Mutating a nanobody against a Flavobacteriales pyrophosphokinase

The target was 2-amino-4-hydroxy-6-hydroxymethyldihydropteridine pyrophosphokinase, a folate biosynthesis enzyme, from Flavobacteriales. The site comprised a helix bearing both aliphatic and acidic side chains, together with neighbouring strands and loops.

Target sequence: MKEGKKIVLSIGTNQGDKLENIVQCIQLIKEKIGMVTQVSKIYQTPSWGFESDPFFNCALELVSNKTPIETLELALAIEQEMGRTRSEQLGYQSRIIDIDLILFGNEVVDSEQLQLPHPLMQERKFVLLPLTDLNLDWEHPILKQSIPVLLENCSDQSECVVVQALAFL

Starting nanobody (VHH): QVQLQESGGGLVQAGGSLRLSCAASGFTVSRYIMGWYRQAPGKEREFVAWIFPTGSTYYADSVKGRFTISRDNAKNTVYLQMNSLKPEDTAVYYCARIDYGLRTRTYYWGQGTQVTVSS

This is the structural model for those sequences.
């Protein structure tokens, strides 16, 4: 029978009850996208382009039969479902949760709406550090480096600190 | 130079219909996530509908079954067909292009078009 694809998502939230947001998001991902097989620790990470509230970030490994595009559509629908406020100011909409698609197995996707592996993943500590918790047997198909090597080479000096491992598995 | 221009708003009685248009320039609408949002006086701008490059659509619960988002790729235009209008639908309606980024969702907005539903 057909096996599902290994999918890795990065989850971020900087508003409201951040731990509750992550728990709710993971539950919706389990219901709508696929079977969650690993969850990283939760890290507090600095905001960029924002003024005050730091993010909580974590990473998920899941198995799903969804395509990359279907996963994007479902992720955005989950973001919309969780949001209480769609817009606070002209030009930007406040979100409770961000669900970022990082990789689909060894697939390379390059379209206007979606690029995988995510093109900035190697430059962002808030992405790479949680990924190391998943112990992925994975090499970046373009950069030819593992996650620990990408983190070692990452120039992002942000302070990312463990805040909690969620007990929801 | 992403530009979005909405049109088709106006005054309509409850139960009536309107079709909004969003003419886009500087990009091809079928390659991006496009949407409609609305803002009533004194309220936050709220999601109405998305159309994805695949043609899949997604609607706010408050408009499901009454509103239809579509596009005409030859005219590079996105539409919102609004049927069975209610006074609660009164708002300024905005077309948007939504770019998906890492911990960010960037919106490019039009100028908006007023829809007023009278009872």
């Amino acid at each position: 029978m057909k096996e599902g694809k290994k999918i890795v998502l990065s989850i971020g939230t900087n508003q409201g009850d951040k731990l509750e947001n992550i728990v709710q998001c993971i539950q919706l991902i389990k219901e709508k996208i696929g079977m969650v097989t690993q969850v990283s620790k939760i890290y507090q990470t600095p905001s960029w382009g924002f003024e005050s509230d730091p993010f909580f970030n974590c990473a998920l490994e899941l198995v799903s039969n969804k395509t990359p595009i279907e996963t994007l559509e479902l992720a955005l629908a989950i973001e919309q479902e969780m949001g209480r406020t769609r817009s606070e100011q002209l030009g930007y909409q406040s979100r409770i949760i961000d669900i970022d698609l990082i990789l689909f197995g060894n697939e390379v996707v390059d379209s206007e709406q979606l690029q995988l592996p995510h093109p900035l993943m190697q430059e962002r500590k808030f992405v790479l550090l949680p990924l190391t918790d998943l112990n992925l047997d994975w090499e970046h198909p373009i950069l030819k480096q593992s996650i620990p090597v990408l983190l070692e080479n990452c120039s992002d000096q942000s302070e990312c600190v463990v805040v909690q491992a969620l007990a929801f598995l | 130079q992403v530009q979005l221009q909405e049109s088709g708003g106006g005054l309509v009685q409850a139960g009536g219909s309107l079709r909004l248009s969003c003419a886009a320039s500087g990009f091809t609408v079928s390659r991006y996530i496009m949407g409609w949002y609305r803002q009533a006086p004194g309220k936050e701008r709220e999601f109405v509908a998305w159309i994805f490059p695949t043609g899949s659509t997604y609607y706010a619960d408050s408009v499901k079954g009454r509103f239809t988002i579509s596009r005409d790729n030859a005219k590079n235009t996105v539409y919102l067909q609004m049927n069975s209008l209610k006074p609660e639908d009164t708002a300024v309606y905005y077309c948007a292009r939504i770019d998906y980024g890492l911990r960010t969702r960037t919106y490019y907005w039009g100028q908006g078009t007023q829809v007023t539903v009278s009872s």

Nothing here was measured: the structures were predicted, and each mutation's effect was judged from the computed interface. Numbering is sequential along each chain rather than by an antibody scheme. Each round mutated the best design so far, called the incumbent.

1. Arg31Lys/Ser56Ile/Gly101Asp gave a large predicted loss. In CDR1, Lys31 still lay against target Glu112 but lacked the arginine's salt bridge. Ile56 in CDR2, like the serine, only grazed target Glu73, while Asp101 in CDR3 gained a hydrogen bond to target His118. The loss could not be assigned to any one mutation, and the starting design stayed.

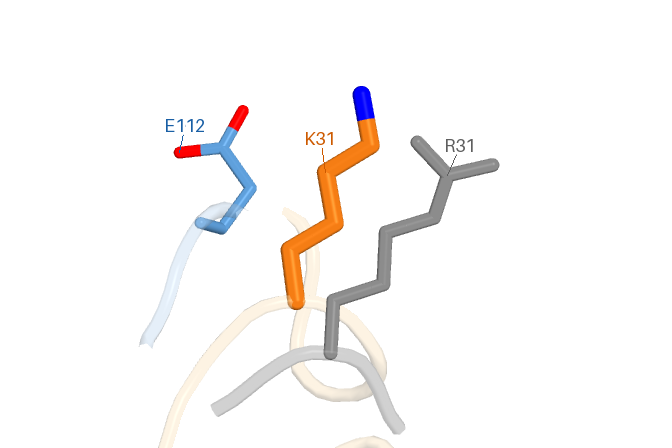
Arg31Lys beside target Glu112, with the old side chain in gray, the new one in orange and the target in blue. Only one of the repeated predictions is pictured each time, with dashes for its possible hydrogen bonds; the text counts only contacts that most of the models share.

2. Leu102Ser made predicted binding much weaker. This CDR3 leucine had nestled among target Asp100, His118, Leu120, Arg124, Phe126 and Val127, and the serine variant could not be placed reliably. A small polar group was probably a poor filler for that partly hydrophobic pocket.

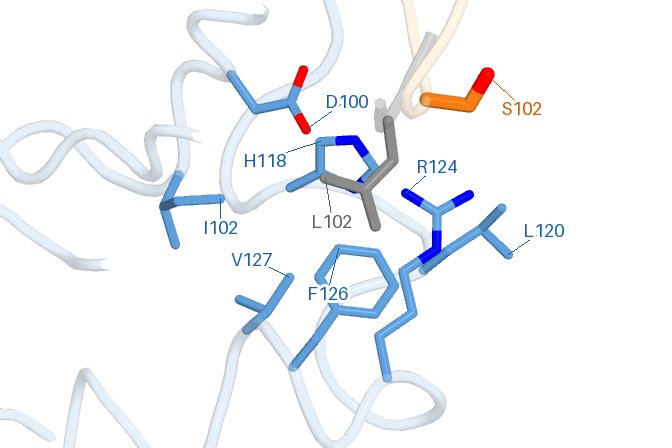
Leu102Ser among target Asp100, His118, Leu120, Arg124, Phe126 and Val127.

3. Arg103His/Arg105Lys/Tyr107Asn, all in CDR3, was predicted to bind far worse. Arg103 had hydrogen-bonded to target Thr45, Asn57 and the Pro46 backbone. Arg105 had formed salt bridges with target Glu79 and Asp100, whereas Tyr107 hardly reached target Gln93. The variant had no dependable pose, but shorter side chains would plausibly struggle to replace the arginines' many polar links.

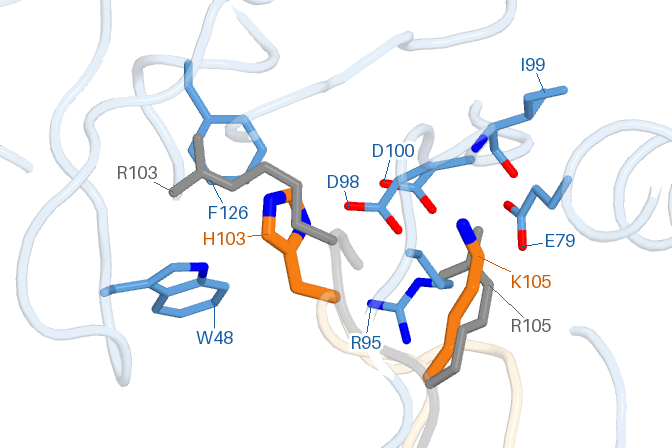
Arg103His/Arg105Lys laid onto the incumbent's pose, near target Trp48, Glu79, Arg95, Asp100 and Phe126.

4. Tyr100Phe reduced predicted binding. The CDR3 ring stayed against target Leu72 and Leu76 and traded target Leu114 for Gln113, but the hydrogen bonds to the backbone of target Ile99 and Leu101 disappeared. Since only a hydroxyl was removed, those bonds probably helped anchor the ring.

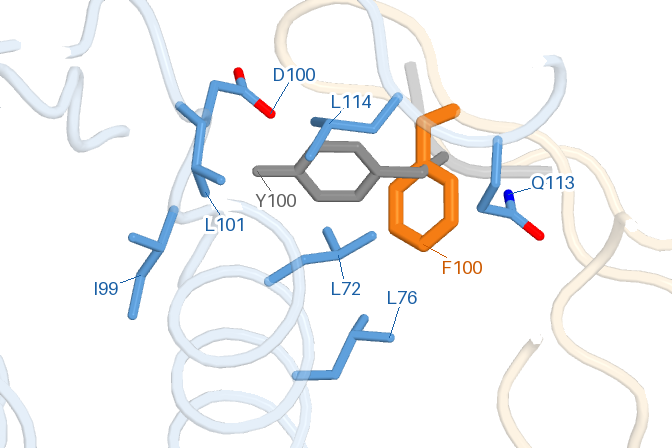
Tyr100Phe with target Leu72, Leu76, Ile99 and Leu101.

5. With Thr54Tyr/Ser56Lys in CDR2, predicted binding was greatly reduced. Tyr54 kept contact with target Ile69 but lost the threonine's hydrogen bond to target Glu73. Lys56 leaned on that glutamate without forming a salt bridge, and binder Trp50 picked up target Ala77. Small hydroxyl side chains may suit this acidic spot better than bulky ones, although neither mutation was tested alone.

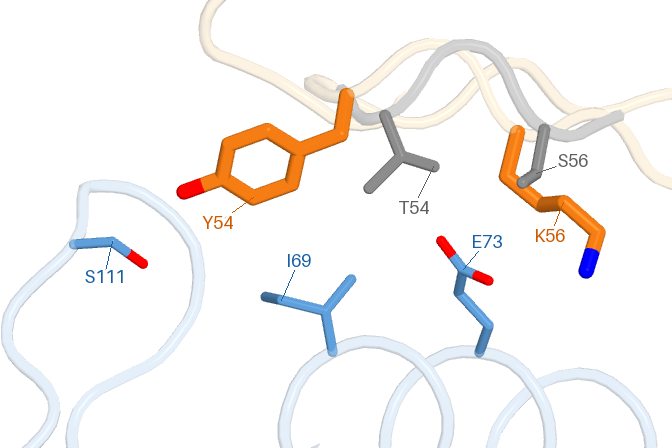
Thr54Tyr/Ser56Lys near target Ile69, Glu73 and Ser111.

6. Phe52Lys/Gly101Arg brought a large predicted loss. Phe52 in CDR2 had rested on target Glu73, and Gly101 had just brushed target Asp100 and His118. Despite those nearby acids, adding two positive charges left no trustworthy pose, so the contacts could not show which mutation was responsible.

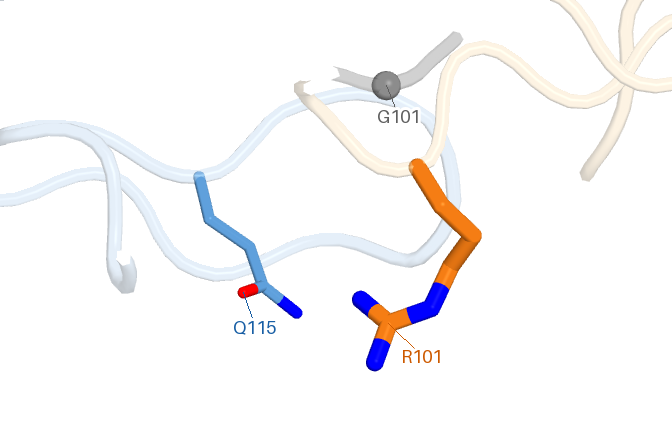
Gly101Arg laid onto the incumbent's pose, beside target Gln115.

7. Pro53Leu/Gly101Asp/Thr104Val improved predicted binding and became the incumbent. Leu53 in CDR2 kept the proline's contact with target Gln113, and Asp101 again hydrogen-bonded to target His118. In CDR3, Thr104 had scarcely met target Arg95, whereas Val104 settled against target Trp48, a suitable aromatic partner for a nonpolar side chain. Either new contact could have contributed.

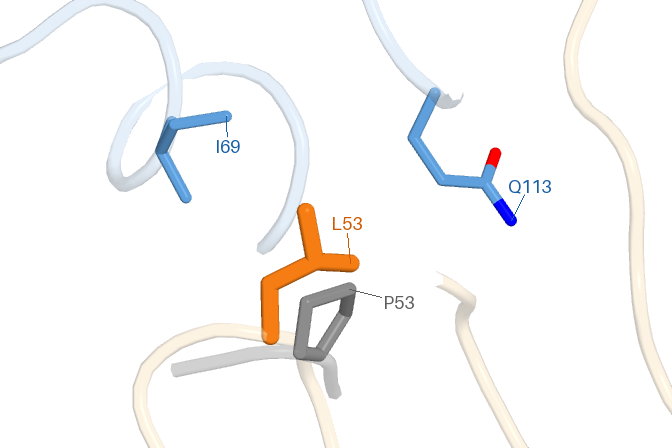
Pro53Leu with target Ile69 and Gln113.

8. Tyr100Leu was predicted to bind much worse than the new incumbent. The tyrosine had combined packing against target Leu72 and Leu76 with hydrogen bonds to the backbone of target Ile99 and Leu101. The variant's placement was uncertain, but hydrophobicity alone seemed insufficient without the ring and its hydroxyl.

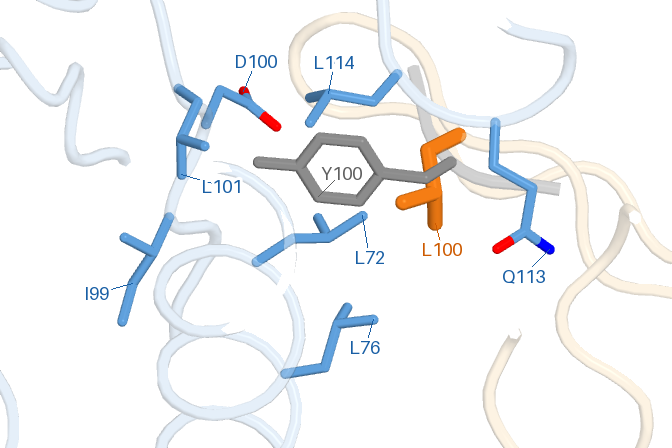
Tyr100Leu among target Leu72, Leu76, Ile99, Leu101 and Gln113.

9. Tyr100Gln caused a large predicted loss. Glutamine touched target Leu76 and hydrogen-bonded to target Glu79, but gave up target Leu72 and the tyrosine's bonds to the target backbone. Binder Arg103 also lost target Trp48, and binder Arg105 lost its links to target Ile99 and Asp100, suggesting that the tyrosine helped organise CDR3. New contacts from binder Ile33 and Thr54 did not compensate.

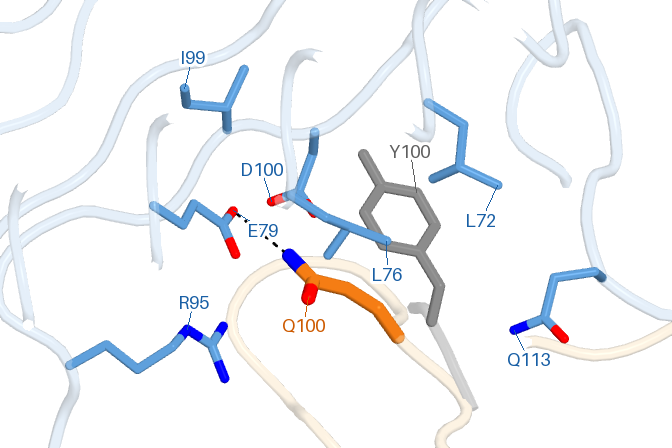
Tyr100Gln with target Leu72, Leu76, Glu79, Ile99 and Asp100.

10. Ile98Leu gave a predicted gain and was carried forward. This CDR3 residue kept its backbone hydrogen bond to target Gln113 and now reached target Leu76, while binder Ser56 gained a hydrogen bond to target Glu73. The two side chains are isomers, so moving the branch point probably improved the fit against the helix.

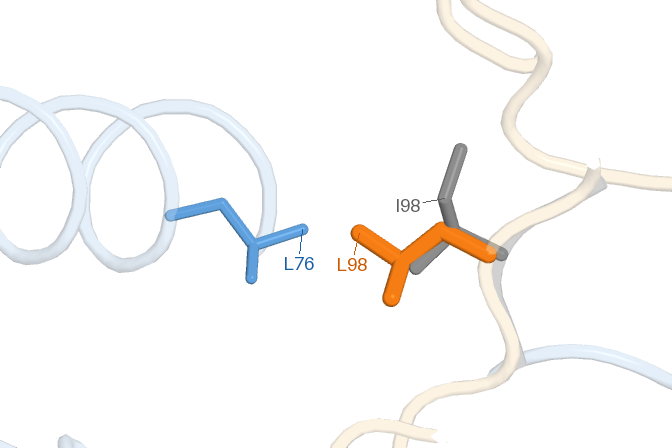
Ile98Leu beside target Leu76.

11. Leu102Gly left predicted binding far weaker. Leucine had pressed against target Asp100, His118 and Val127, while glycine made only glancing contact with the pocket. Hydrogen bonds from binder Ser56, Asp101 and Arg103 to target Glu73, His118 and Thr45, respectively, also vanished. As with serine, the likely problem was an unfilled pocket.

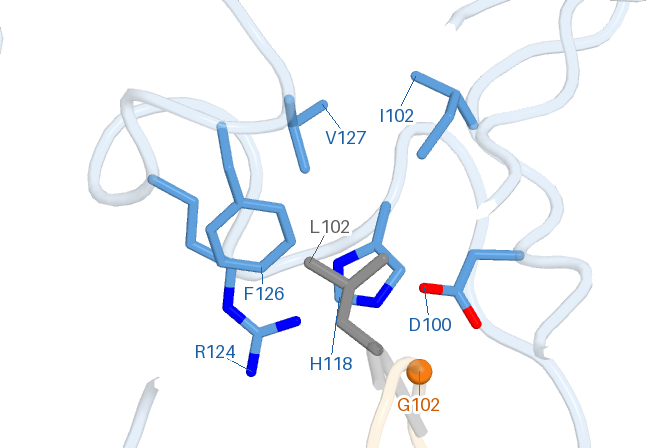
Leu102Gly among target Asp100, His118, Arg124 and Val127.

12. Arg31Lys/Asp99Ile was predicted to bind better and took over as incumbent. This time Lys31 preserved the salt bridge with target Glu112, and binder Ile99 in CDR3, like the aspartate, only skimmed target Gln113. The direct contacts therefore did not explain the gain. Nearby loops may have settled differently: binder Ile33 gained target Leu72 and a backbone hydrogen bond to target Gln113, and binder Leu53 replaced Thr54 against target Ile69. With two of round 1's mutations now accepted, Ser56Ile became the main suspect there, though the backgrounds differed.

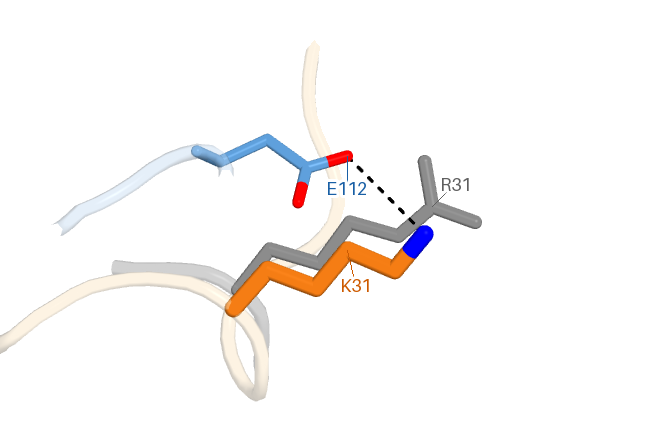
Arg31Lys next to target Glu112.

13. Leu98Thr/Arg103Leu sharply reduced predicted binding. Thr98 kept the backbone bond to target Gln113 but no longer touched target Leu76. Leu103 still lay against target Trp48, Phe55 and Phe126, yet could not make the arginine's hydrogen bonds to target Thr45, Asn57 and Pro46. Either deficit could have mattered, and new contacts with target Arg95 and Asp98 did not offset them.

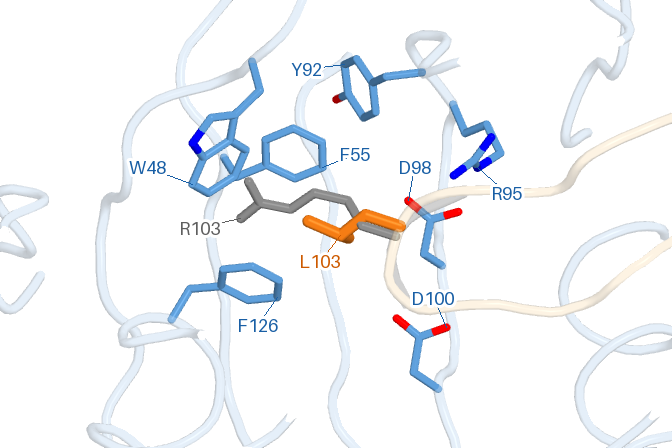
Arg103Leu among target Trp48, Phe55, Arg95, Asp98 and Phe126.

14. Ile33Phe/Arg105Lys produced a large predicted loss. Phe33 in CDR1 added contacts with target Glu73 and Leu76. Lys105 touched target Leu76 and kept the salt bridge to target Glu79, but lost target Asp100 and the Ile99 backbone. The salt bridge between binder Asp61 and target Arg84 went too. Lysine's single amine probably could not span the partners of a guanidinium group, although crowding by the phenylalanine was also possible.

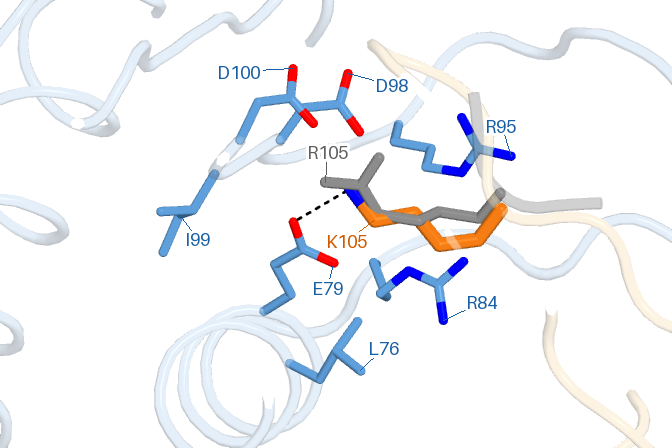
Arg105Lys with target Leu76, Glu79, Ile99 and Asp100.

15. For Leu53Thr/Tyr100Thr/Arg103Trp, predicted binding was much weaker. Leu53 had contacted target Ile69 and Gln113, while Tyr100 and Arg103 had supplied hydrogen bonds to the target's strands. No reliable pose emerged. Shortening the tyrosine fitted the earlier losses at that position, but the three effects could not be separated.

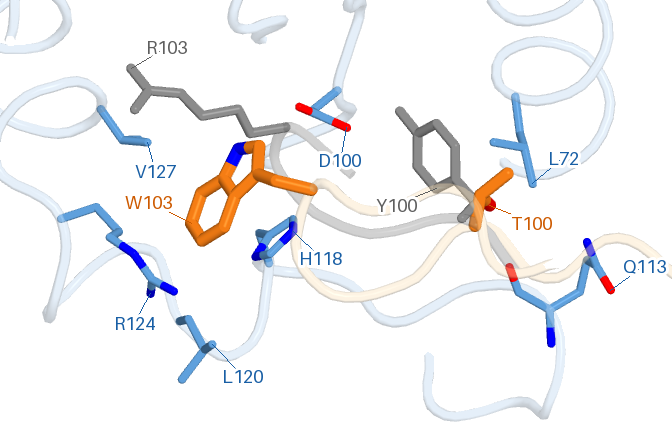
Tyr100Thr/Arg103Trp with target Leu72, Asp100, Gln113, His118 and Arg124.

16. Leu53Pro, a reversion, left predicted binding essentially unchanged, and the incumbent kept its leucine. Proline barely reached target Gln113 and gave up target Ile69 and the backbone bond to target Glu73. Binder Thr54 took over the Ile69 contact, though it lost its own backbone bond to the glutamate. The salt bridge from binder Asp61 to target Arg84 also went without evident cost. This suggested that round 7's gain owed more to binder Asp101, Val104 or both.

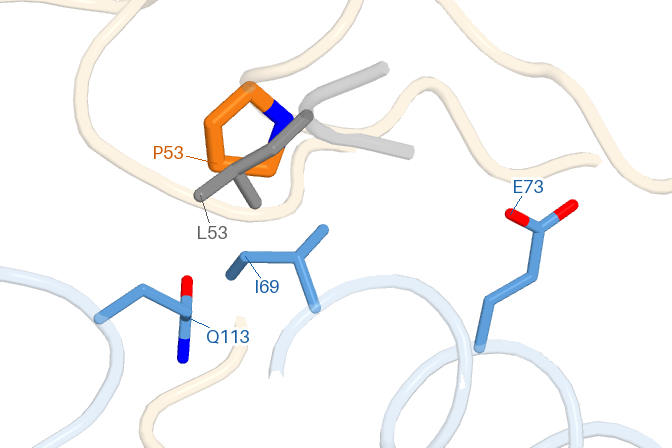
Leu53Pro near target Ile69, Glu73 and Gln113.

17. Lys31Tyr/Phe52Asp was predicted to bind far worse. Tyr31 touched target Glu112 without the salt bridge, although binder Tyr32 gained a hydrogen bond there. Asp52 put a negative charge beside target Glu73, which lost its hydrogen bonds from binder Leu53 and Thr54. Repulsion was a plausible cause, but the missing salt bridge may have contributed.

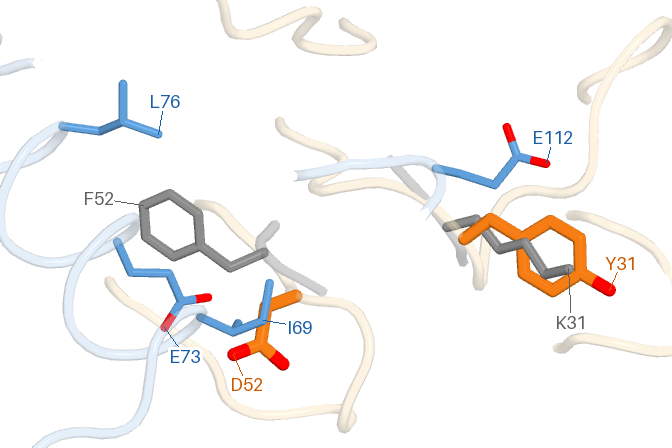
Lys31Tyr/Phe52Asp with target Ile69, Glu73, Leu76 and Glu112.

18. Trp50Pro/Arg105Gln greatly reduced predicted binding. Trp50 in CDR2 had covered target Leu76 and Gln80, and Arg105 had paired with target Glu79 and Asp100. The variant could not be positioned with confidence. Proline would be expected to remove a broad packing surface and perhaps distort the binder's strand, while neutral glutamine cannot form salt bridges.

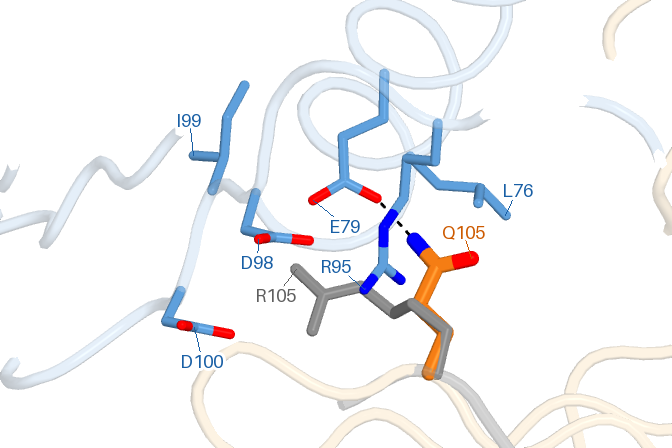
Arg105Gln among target Leu76, Glu79, Arg95 and Asp100.

The best design was the incumbent from round 12, carrying Arg31Lys/Pro53Leu/Ile98Leu/Asp99Ile/Gly101Asp/Thr104Val. Its predicted binding was far stronger than the starting nanobody's, and its interface was modelled with confidence.

Final sequence: QVQLQESGGGLVQAGGSLRLSCAASGFTVSKYIMGWYRQAPGKEREFVAWIFLTGSTYYADSVKGRFTISRDNAKNTVYLQMNSLKPEDTAVYYCARLIYDLRVRTYYWGQGTQVTVSS

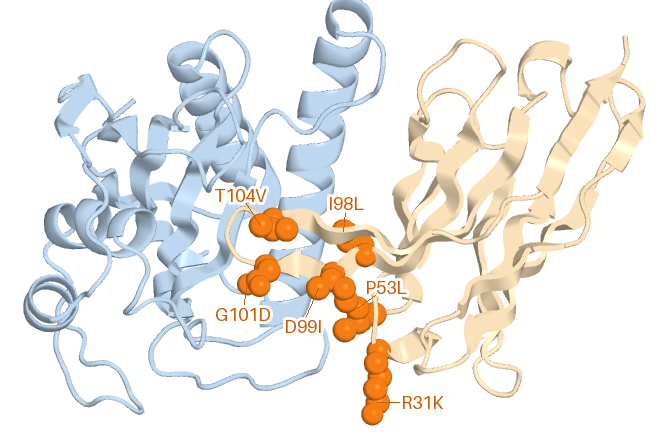
The final complex, with the target in pale blue, the binder in pale orange and the side chains that differ from the start as orange spheres.

Overall, the predictions favored a binder anchored through CDR3. Single mutations gave the clearest evidence: tyrosine at 100 to pack on the helix while bonding to the target backbone, leucine at 102 to fill the pocket by target His118 and Val127, and leucine at 98 against target Leu76. Combined mutations lent less direct support to arginines at 103 and 105, each serving several polar partners, and to Asp101 and Val104, facing target His118 and Trp48.

Outside CDR3, the favored designs kept aromatics at binder positions 50 and 52, small hydroxyl residues at 54 and 56 beside target Glu73, and a positive charge at 31 opposite target Glu112. Binder position 53 accepted either leucine or proline. The predictions argued against shrinking the CDR3 anchors or removing the tyrosine's hydroxyl and, more tentatively, against replacing Arg103 or Arg105 of the binder or adding bulk or negative charge around target Glu73.